Client: How does a binder cover an oily helical surface with acids and lysines all around its rim? That is the problem at this site on Coil containing protein, from unclassified Caudoviricetes.

The target is: MEQQESFDTLEDLATNDLEVMLTSKYITSEKLKTWLTSTKEGKAISGELVSMHEQAIDSFTNCDASNVEAMQKAKMDLELTKKVYEFFNGIFQDGEIARKQLSGELE

The starting three-helix minibinder is: MKEKASMPRLESSLDRIEEQIKKSGSSKEELMQSIKDLEEMIEIFESILPRLEPSSSSSSSSPSKSSAYIFIARFLIRIAKRFIRILEEQLKR

Predicted starting complex, target first:
């Protein structure tokens, strides 16, 4: 009836080294998602990353091609924001795989 | 200076984010909860770092991605610690 899975005893899971690792990956992913979407600080950071990414795309679309400095800044911002996204998404993917392994959904 | 040169853009944005946090007008309880949330995020990123670092035996295996992710994780830890300092100063008022 409530979120009992998030409050299940972690010590029971800690009796198995594999289950401990998988639980850690799942909890890490869920806490990061919650932090980025639900806290003031996490929303501020995620909002700035989105803003940087969108501004980089707009610069490539609207920038004068002769303005090499602006184009280079846009490229750096796009690459940076993509790498941060990839970092977060890797954590989320590891957590989803771990959840499926813990629940028996994976073969 | 490859991965380090990519991170200065987020650092230059840090001042804007800090001002947004200062402007939010949080209660004492909200500030304490924000600090607790940030401490948890620091623990999370610190627990991830050993998995990203090139270990002694296979240090040659992860050239660019692992290096960039290490800098991103350390940058996020540094930001979280700065946010905690700001919030702790607000608690003293």
């Amino acid at each position: 009836m409530e979120q009992q899975e998030s409050f299940d005893t972690l010590e029971d899971l800690a009796t198995n080294d594999l289950e401990v690792m998988l639980t850690s990956k799942y909890i890490t992913s869920e806490k990061l998602k919650t932090w980025l979407t639900s806290t003031k600080e996490g929303k501020a950071i995620s909002g700035e990353l989105v803003s940087m990414h969108e501004q980089a795309i707009d610069s490539f679309t609207n920038c004068d091609a002769s303005n090499v400095e602006a184009m280079q800044k846009a490229k750096m911002d796009l690459e940076l924001t993509k790498k941060v996204y990839e970092f977060f998404n890797g954590i989320f993917q590891d957590g989803e795989i771990a959840r499926k392994q813990l629940s028996g959904e994976l073969e | 200076m490859k991965e380090k040169a990519s991170m200065p853009r987020l650092e230059s944005s840090l001042d804007r984010i800090e001002e947004q946090i200062k402007k939010s007008g949080s209660s004492k309880e909200e500030l304490m909860q924000s600090i607790k949330d940030l401490e948890e995020m620091i623990e999370i990123f610190e627990s991830i770092l050993p998995r990203l670092e090139p270990s002694s035996s296979s240090s040659s295996s992860s050239p660019s991605k692992s290096s960039a992710y290490i800098f991103i994780a350390r940058f996020l830890i540094r930001i979280a610690k700065r946010f905690i300092r700001i919030l702790e100063e607000q608690l003293k008022r």

Consultant: It has to bury nonpolar side chains without stranding charges. Every structure and outcome here is a computed prediction, not a laboratory measurement.

Client: What do the binder changes I21L, E30D and D37A do?

Consultant: Predicted affinity is lower than for the start. L21 still meets target E41, and D30 has no steady partner. A37 adds a backbone hydrogen bond to target W35, but binder S26 loses its bond to target K40. No single change can be blamed.

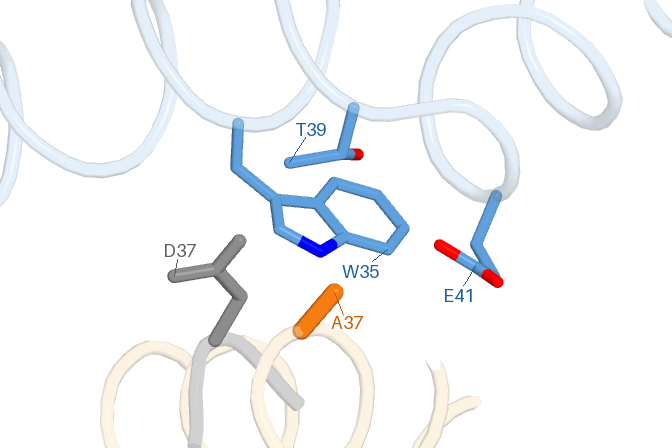
D37A near target W35, T39 and E41, with the old side chain gray, the new orange and the target blue. Only one of the repeated predictions is pictured each time, with dashes for its possible hydrogen bonds; some don't hold up in repeat predictions, and the text doesn't count them.

Client: And I17M, L38R and I48H?

Consultant: Predicted affinity is far lower, and the binder shifts. In helix 1, M17 loses target I45 and E48. In helix 2, R38 forms a salt bridge with target E41 but leaves W35, while H48 trades target T28 for F87. The new charge pair probably cannot repay the lost nonpolar packing.

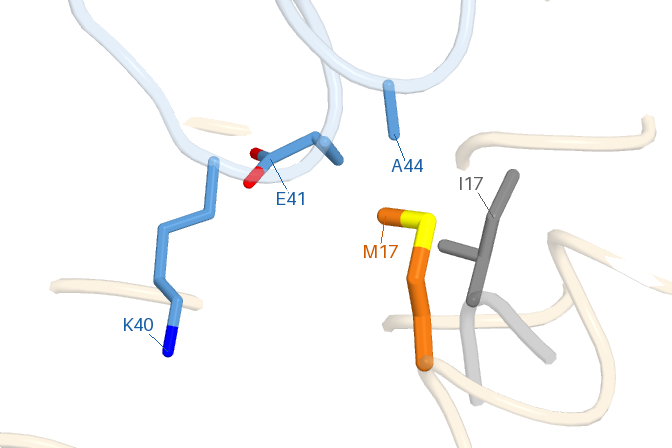
I17M near target K40, E41 and A44, with the old binder laid onto the new pose.

Client: What about R9L, E39K and Y69K?

Consultant: Predicted affinity is about the same, so the start remains the current lead. L9 gives up a salt bridge with target D77 and reaches M52 and L80, possibly an even exchange. K69 keeps target F87 but loses E86, and K39 has no steady partner.

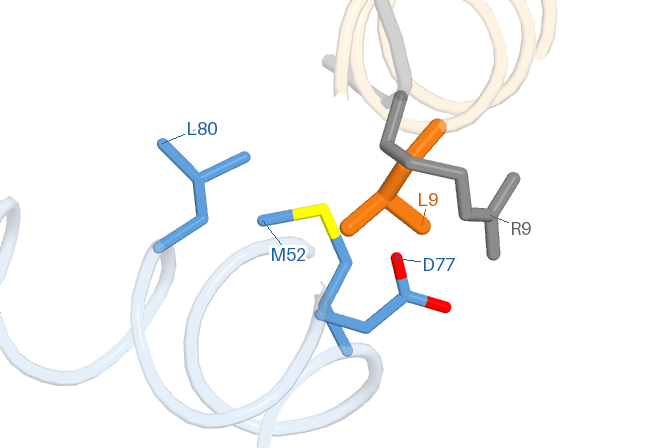
R9L beside target M52, D77 and L80.

Client: Suppose Y69K comes with F83L?

Consultant: Predicted affinity hardly moves. In helix 3, K69 only grazes target F87, and L83 keeps target E41 but loses I45. Neither binder ring seems essential.

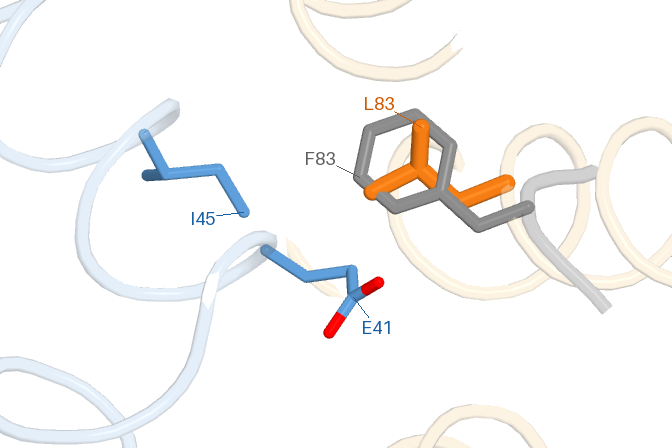
F83L beside target E41 and I45.

Client: How do G25P and P50A fare?

Consultant: Predicted affinity is higher, and this mutant becomes the current lead. P25 gains a backbone hydrogen bond to target K40, while position 50 still has no steady contact. Proline may stiffen the loop, and removing one may steady helix 2, but their effects are not separated.

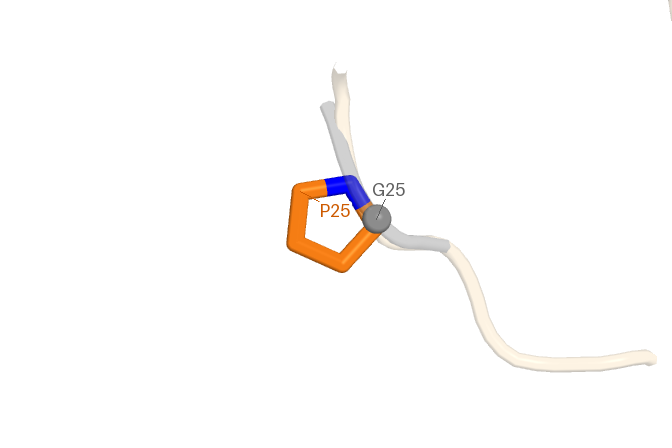
G25P, with no target residue close enough to draw.

Client: From there, what about I44L, A68K and A73F?

Consultant: Predicted affinity is much lower, with no reliable placement of the binder. In the current lead, I44 rests against target T28 and K31, A68 against target K83, and A73 near target F87. Repulsion between lysines or crowding by the new ring is plausible.

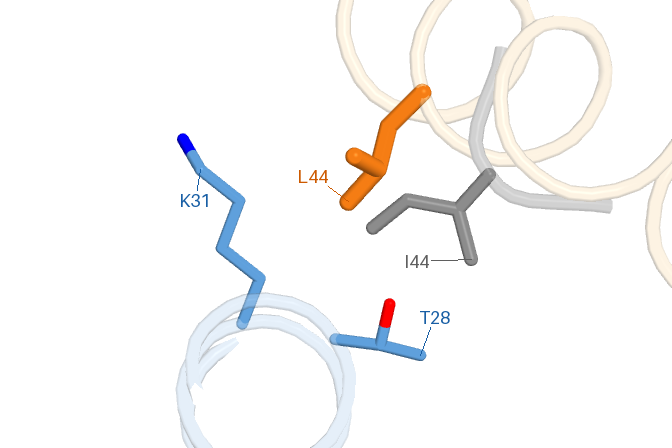
I44L with target T28 and K31.

Client: And R9L, R16K and S26Y?

Consultant: This mutant has higher predicted affinity, and all three changes carry forward. In the loop, Y26 lies against target K40 and E41, hydrogen bonding to E41 where serine bonded to K40. L9 meets target M52, shedding both the D77 salt bridge and a like-charge approach to target K73. K16 loses the bridge to target E48. Added packing may outweigh the lost charge pairs.

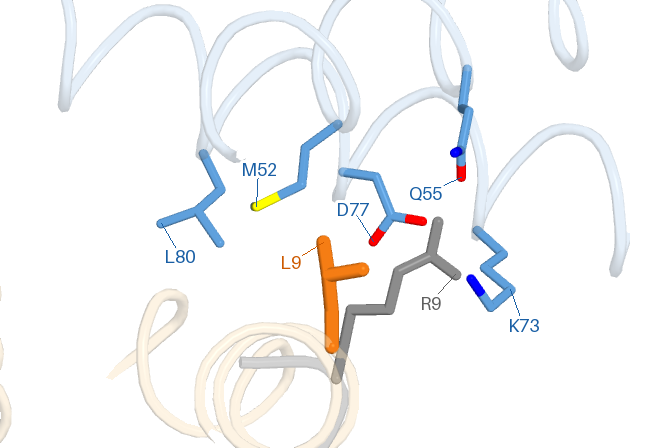
R9L among target M52, K73, D77 and L80.

Client: What happens with L10M, I21W and I72E?

Consultant: Predicted affinity falls sharply, and no dependable binding arrangement emerges. Binder L10 otherwise touches target L80, and I21 target E41. I72 covers target K83, V84 and F87, so glutamate there may bury a charge, though tryptophan's bulk could also matter.

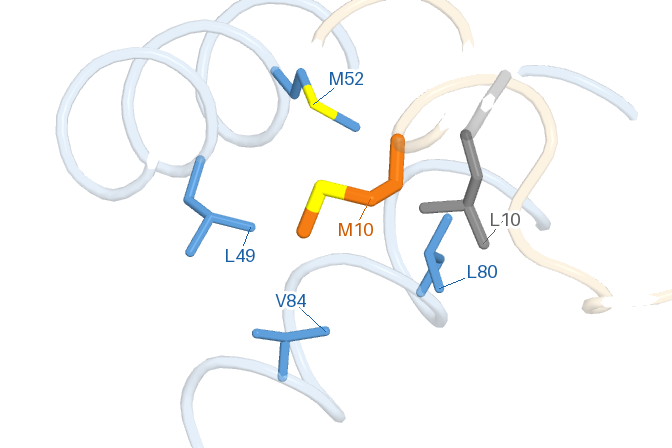
L10M with target L49, M52, L80 and V84.

Client: How about S24E, Y69K and Q90K?

Consultant: Predicted affinity is essentially unchanged, and the current lead stays. E24 gains a salt bridge with target K40, K69 loses target E86, and K90 has no steady partner. A loop salt bridge may be worth little when water competes.

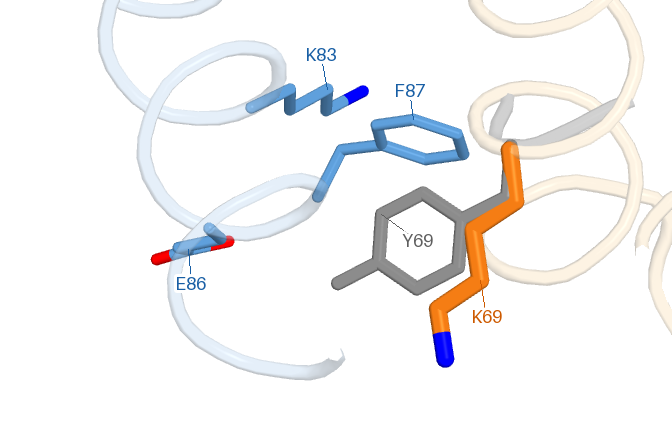
Y69K near target K83, E86 and F87.

Client: And K4D, S13A and F83L?

Consultant: Predicted affinity is higher, making this the current lead. A13 loses a hydrogen bond to target E48, L83 loses target I45, and D4 has no steady partner, so the local contacts do not explain it. Helix 1 may settle better, since binder A5, L10 and I21 gain target M76, M52 and A44, respectively.

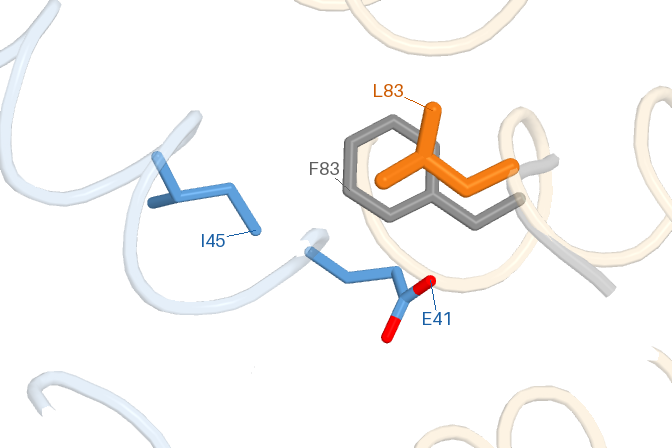
F83L next to target E41 and I45.

Client: What follows from L38R, E40R and L76F?

Consultant: Far lower predicted affinity. R38 again leaves target W35 while pairing with E41, and R40 turns a salt bridge with target K31 into a meeting of like charges. Both look costly. F76 keeps target F88 but exchanges F87 for L49 and V84, with uncertain effect.

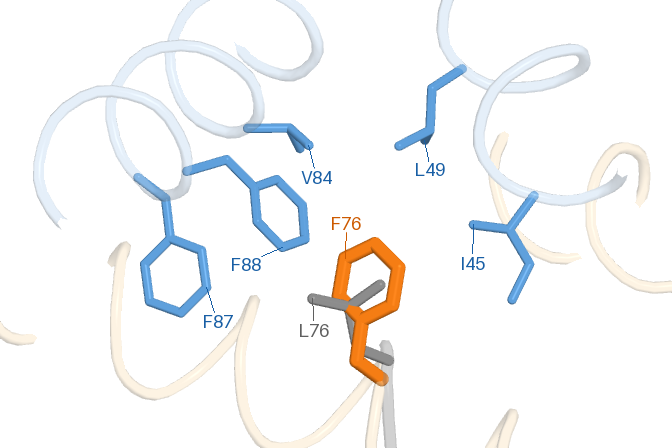
L76F among target L49, V84, F87 and F88.

Client: What about I17W, E30Y and A68E?

Consultant: Predicted affinity is much lower. W17 loses target I45 and E48, perhaps because it cannot fit where isoleucine sits. Y30 replaces a salt bridge to target K40 with a hydrogen bond to its backbone. E68 gains a bridge to target K83, which does not rescue the mutant.

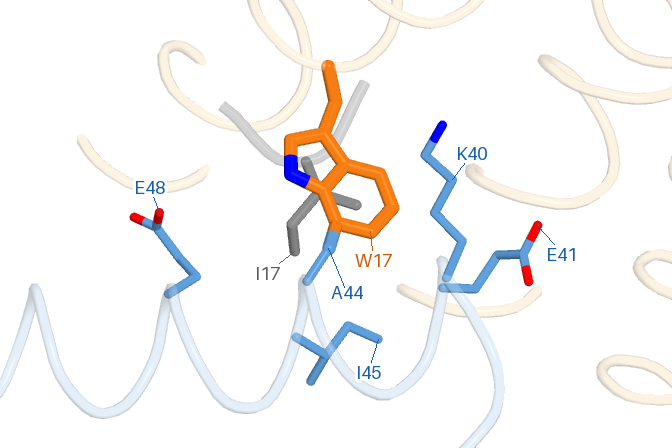
I17W near target E41, A44, I45 and E48.

Client: And Y26F with F45K?

Consultant: Predicted affinity drops steeply, and the binder's position becomes uncertain. F26 lacks the hydroxyl suited to bonding with target E41, while K45 puts a charge where a ring meets target L32. Either could contribute.

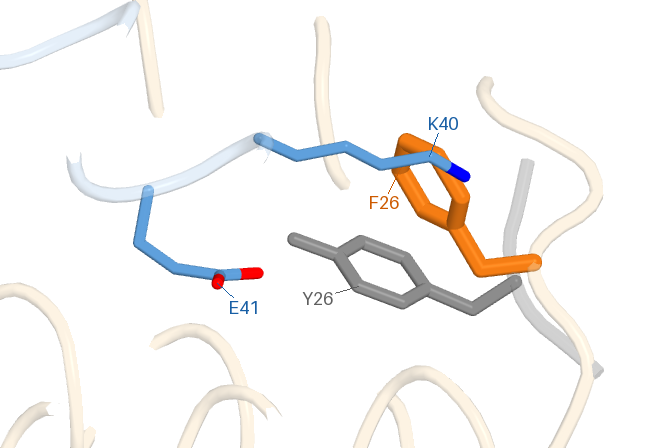
Y26F near target K40 and E41, with the mutant laid onto the earlier pose.

Client: How do Y26M and A73Y compare?

Consultant: They give far lower predicted affinity. M26 keeps target K40 but loses both packing and hydrogen bonding with E41, and binder E30 loses its bridge to that lysine. Y73 still touches target F87, though it may be too large there.

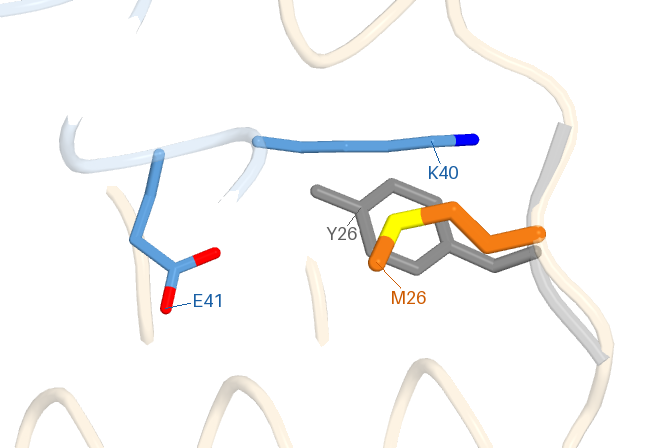
Y26M beside target K40 and E41.

Client: What of S6D, I17W and I72V?

Consultant: Predicted affinity is much lower. D6 loses serine's hydrogen bond to target D77, W17 loses target A44, and the shorter V72 no longer reaches target L80. Both charge and shape may be mismatched.

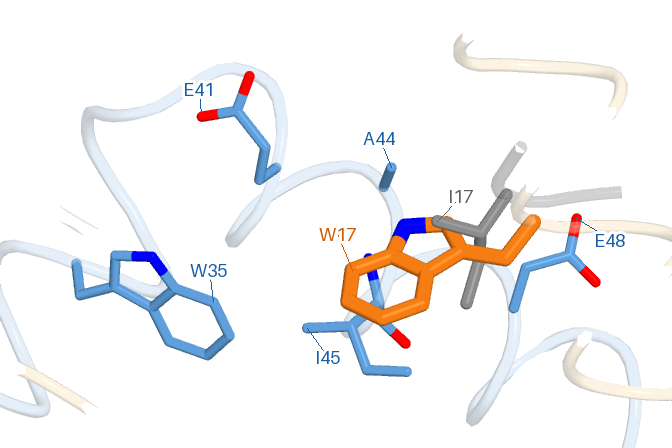
I17W among target W35, A44, I45 and E48.

Client: And S24D, Y69M and I72F?

Consultant: Predicted affinity is lower. D24 gains a salt bridge with target K40, while M69 loses target E86. F72 keeps isoleucine's partners, but binder A68 and F71 lose target K83 and L80, suggesting that the ring pushes its neighbors away.

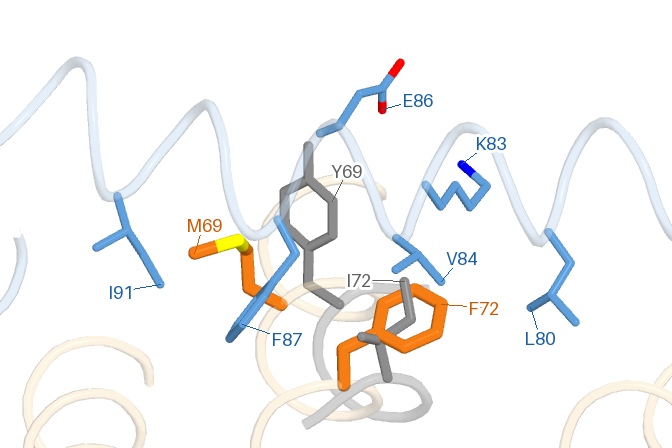
I72F and Y69M near target L80, K83, V84, E86 and F87.

Client: Which design is best overall?

Consultant: The current lead, carrying K4D, R9L, S13A, R16K, G25P, S26Y, P50A and F83L. Its predicted affinity is far higher than the start's, and its interface is confidently modelled.

Its sequence is: MKEDASMPLLESALDKIEEQIKKSPYSKEELMQSIKDLEEMIEIFESILARLEPSSSSSSSSPSKSSAYIFIARFLIRIAKRLIRILEEQLKR

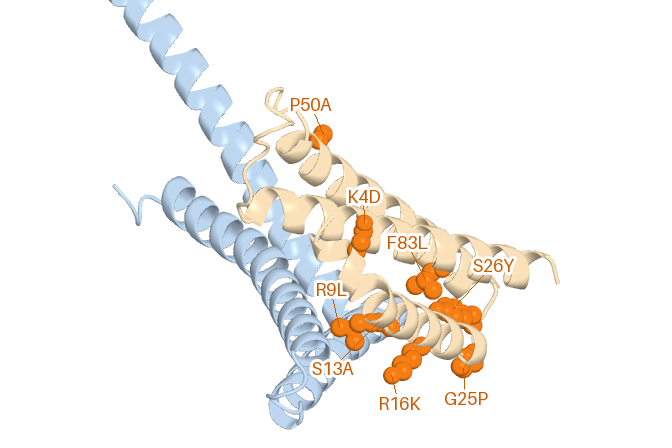
The final complex, with the target pale blue, the binder pale orange and side chains that differ from the start as orange spheres.

Client: So what does this target want?

Consultant: The predictions favor a closely fitted nonpolar center, though grouped changes make each preference an inference. In helix 1, that means leucines at 9 and 10 against target M52, and isoleucine at 17 against target A44, I45 and E48. In helix 2, L38 covers target W35 and F45 meets target L32. In helix 3, I72 and L76 cover target L80, V84, F87 and F88.

At the rim, they favor a loop with P25 and Y26 beside target K40 and E41, and acids at binder 30 and 40 facing target K40 and K31. Binder 69 tolerates lysine, and 83 leucine. They disfavor charges at binder 38, 45 and 72, a positive charge at 40, and larger side chains at 17, 72 and 73. An extra salt bridge does not appear to make up for disturbed packing.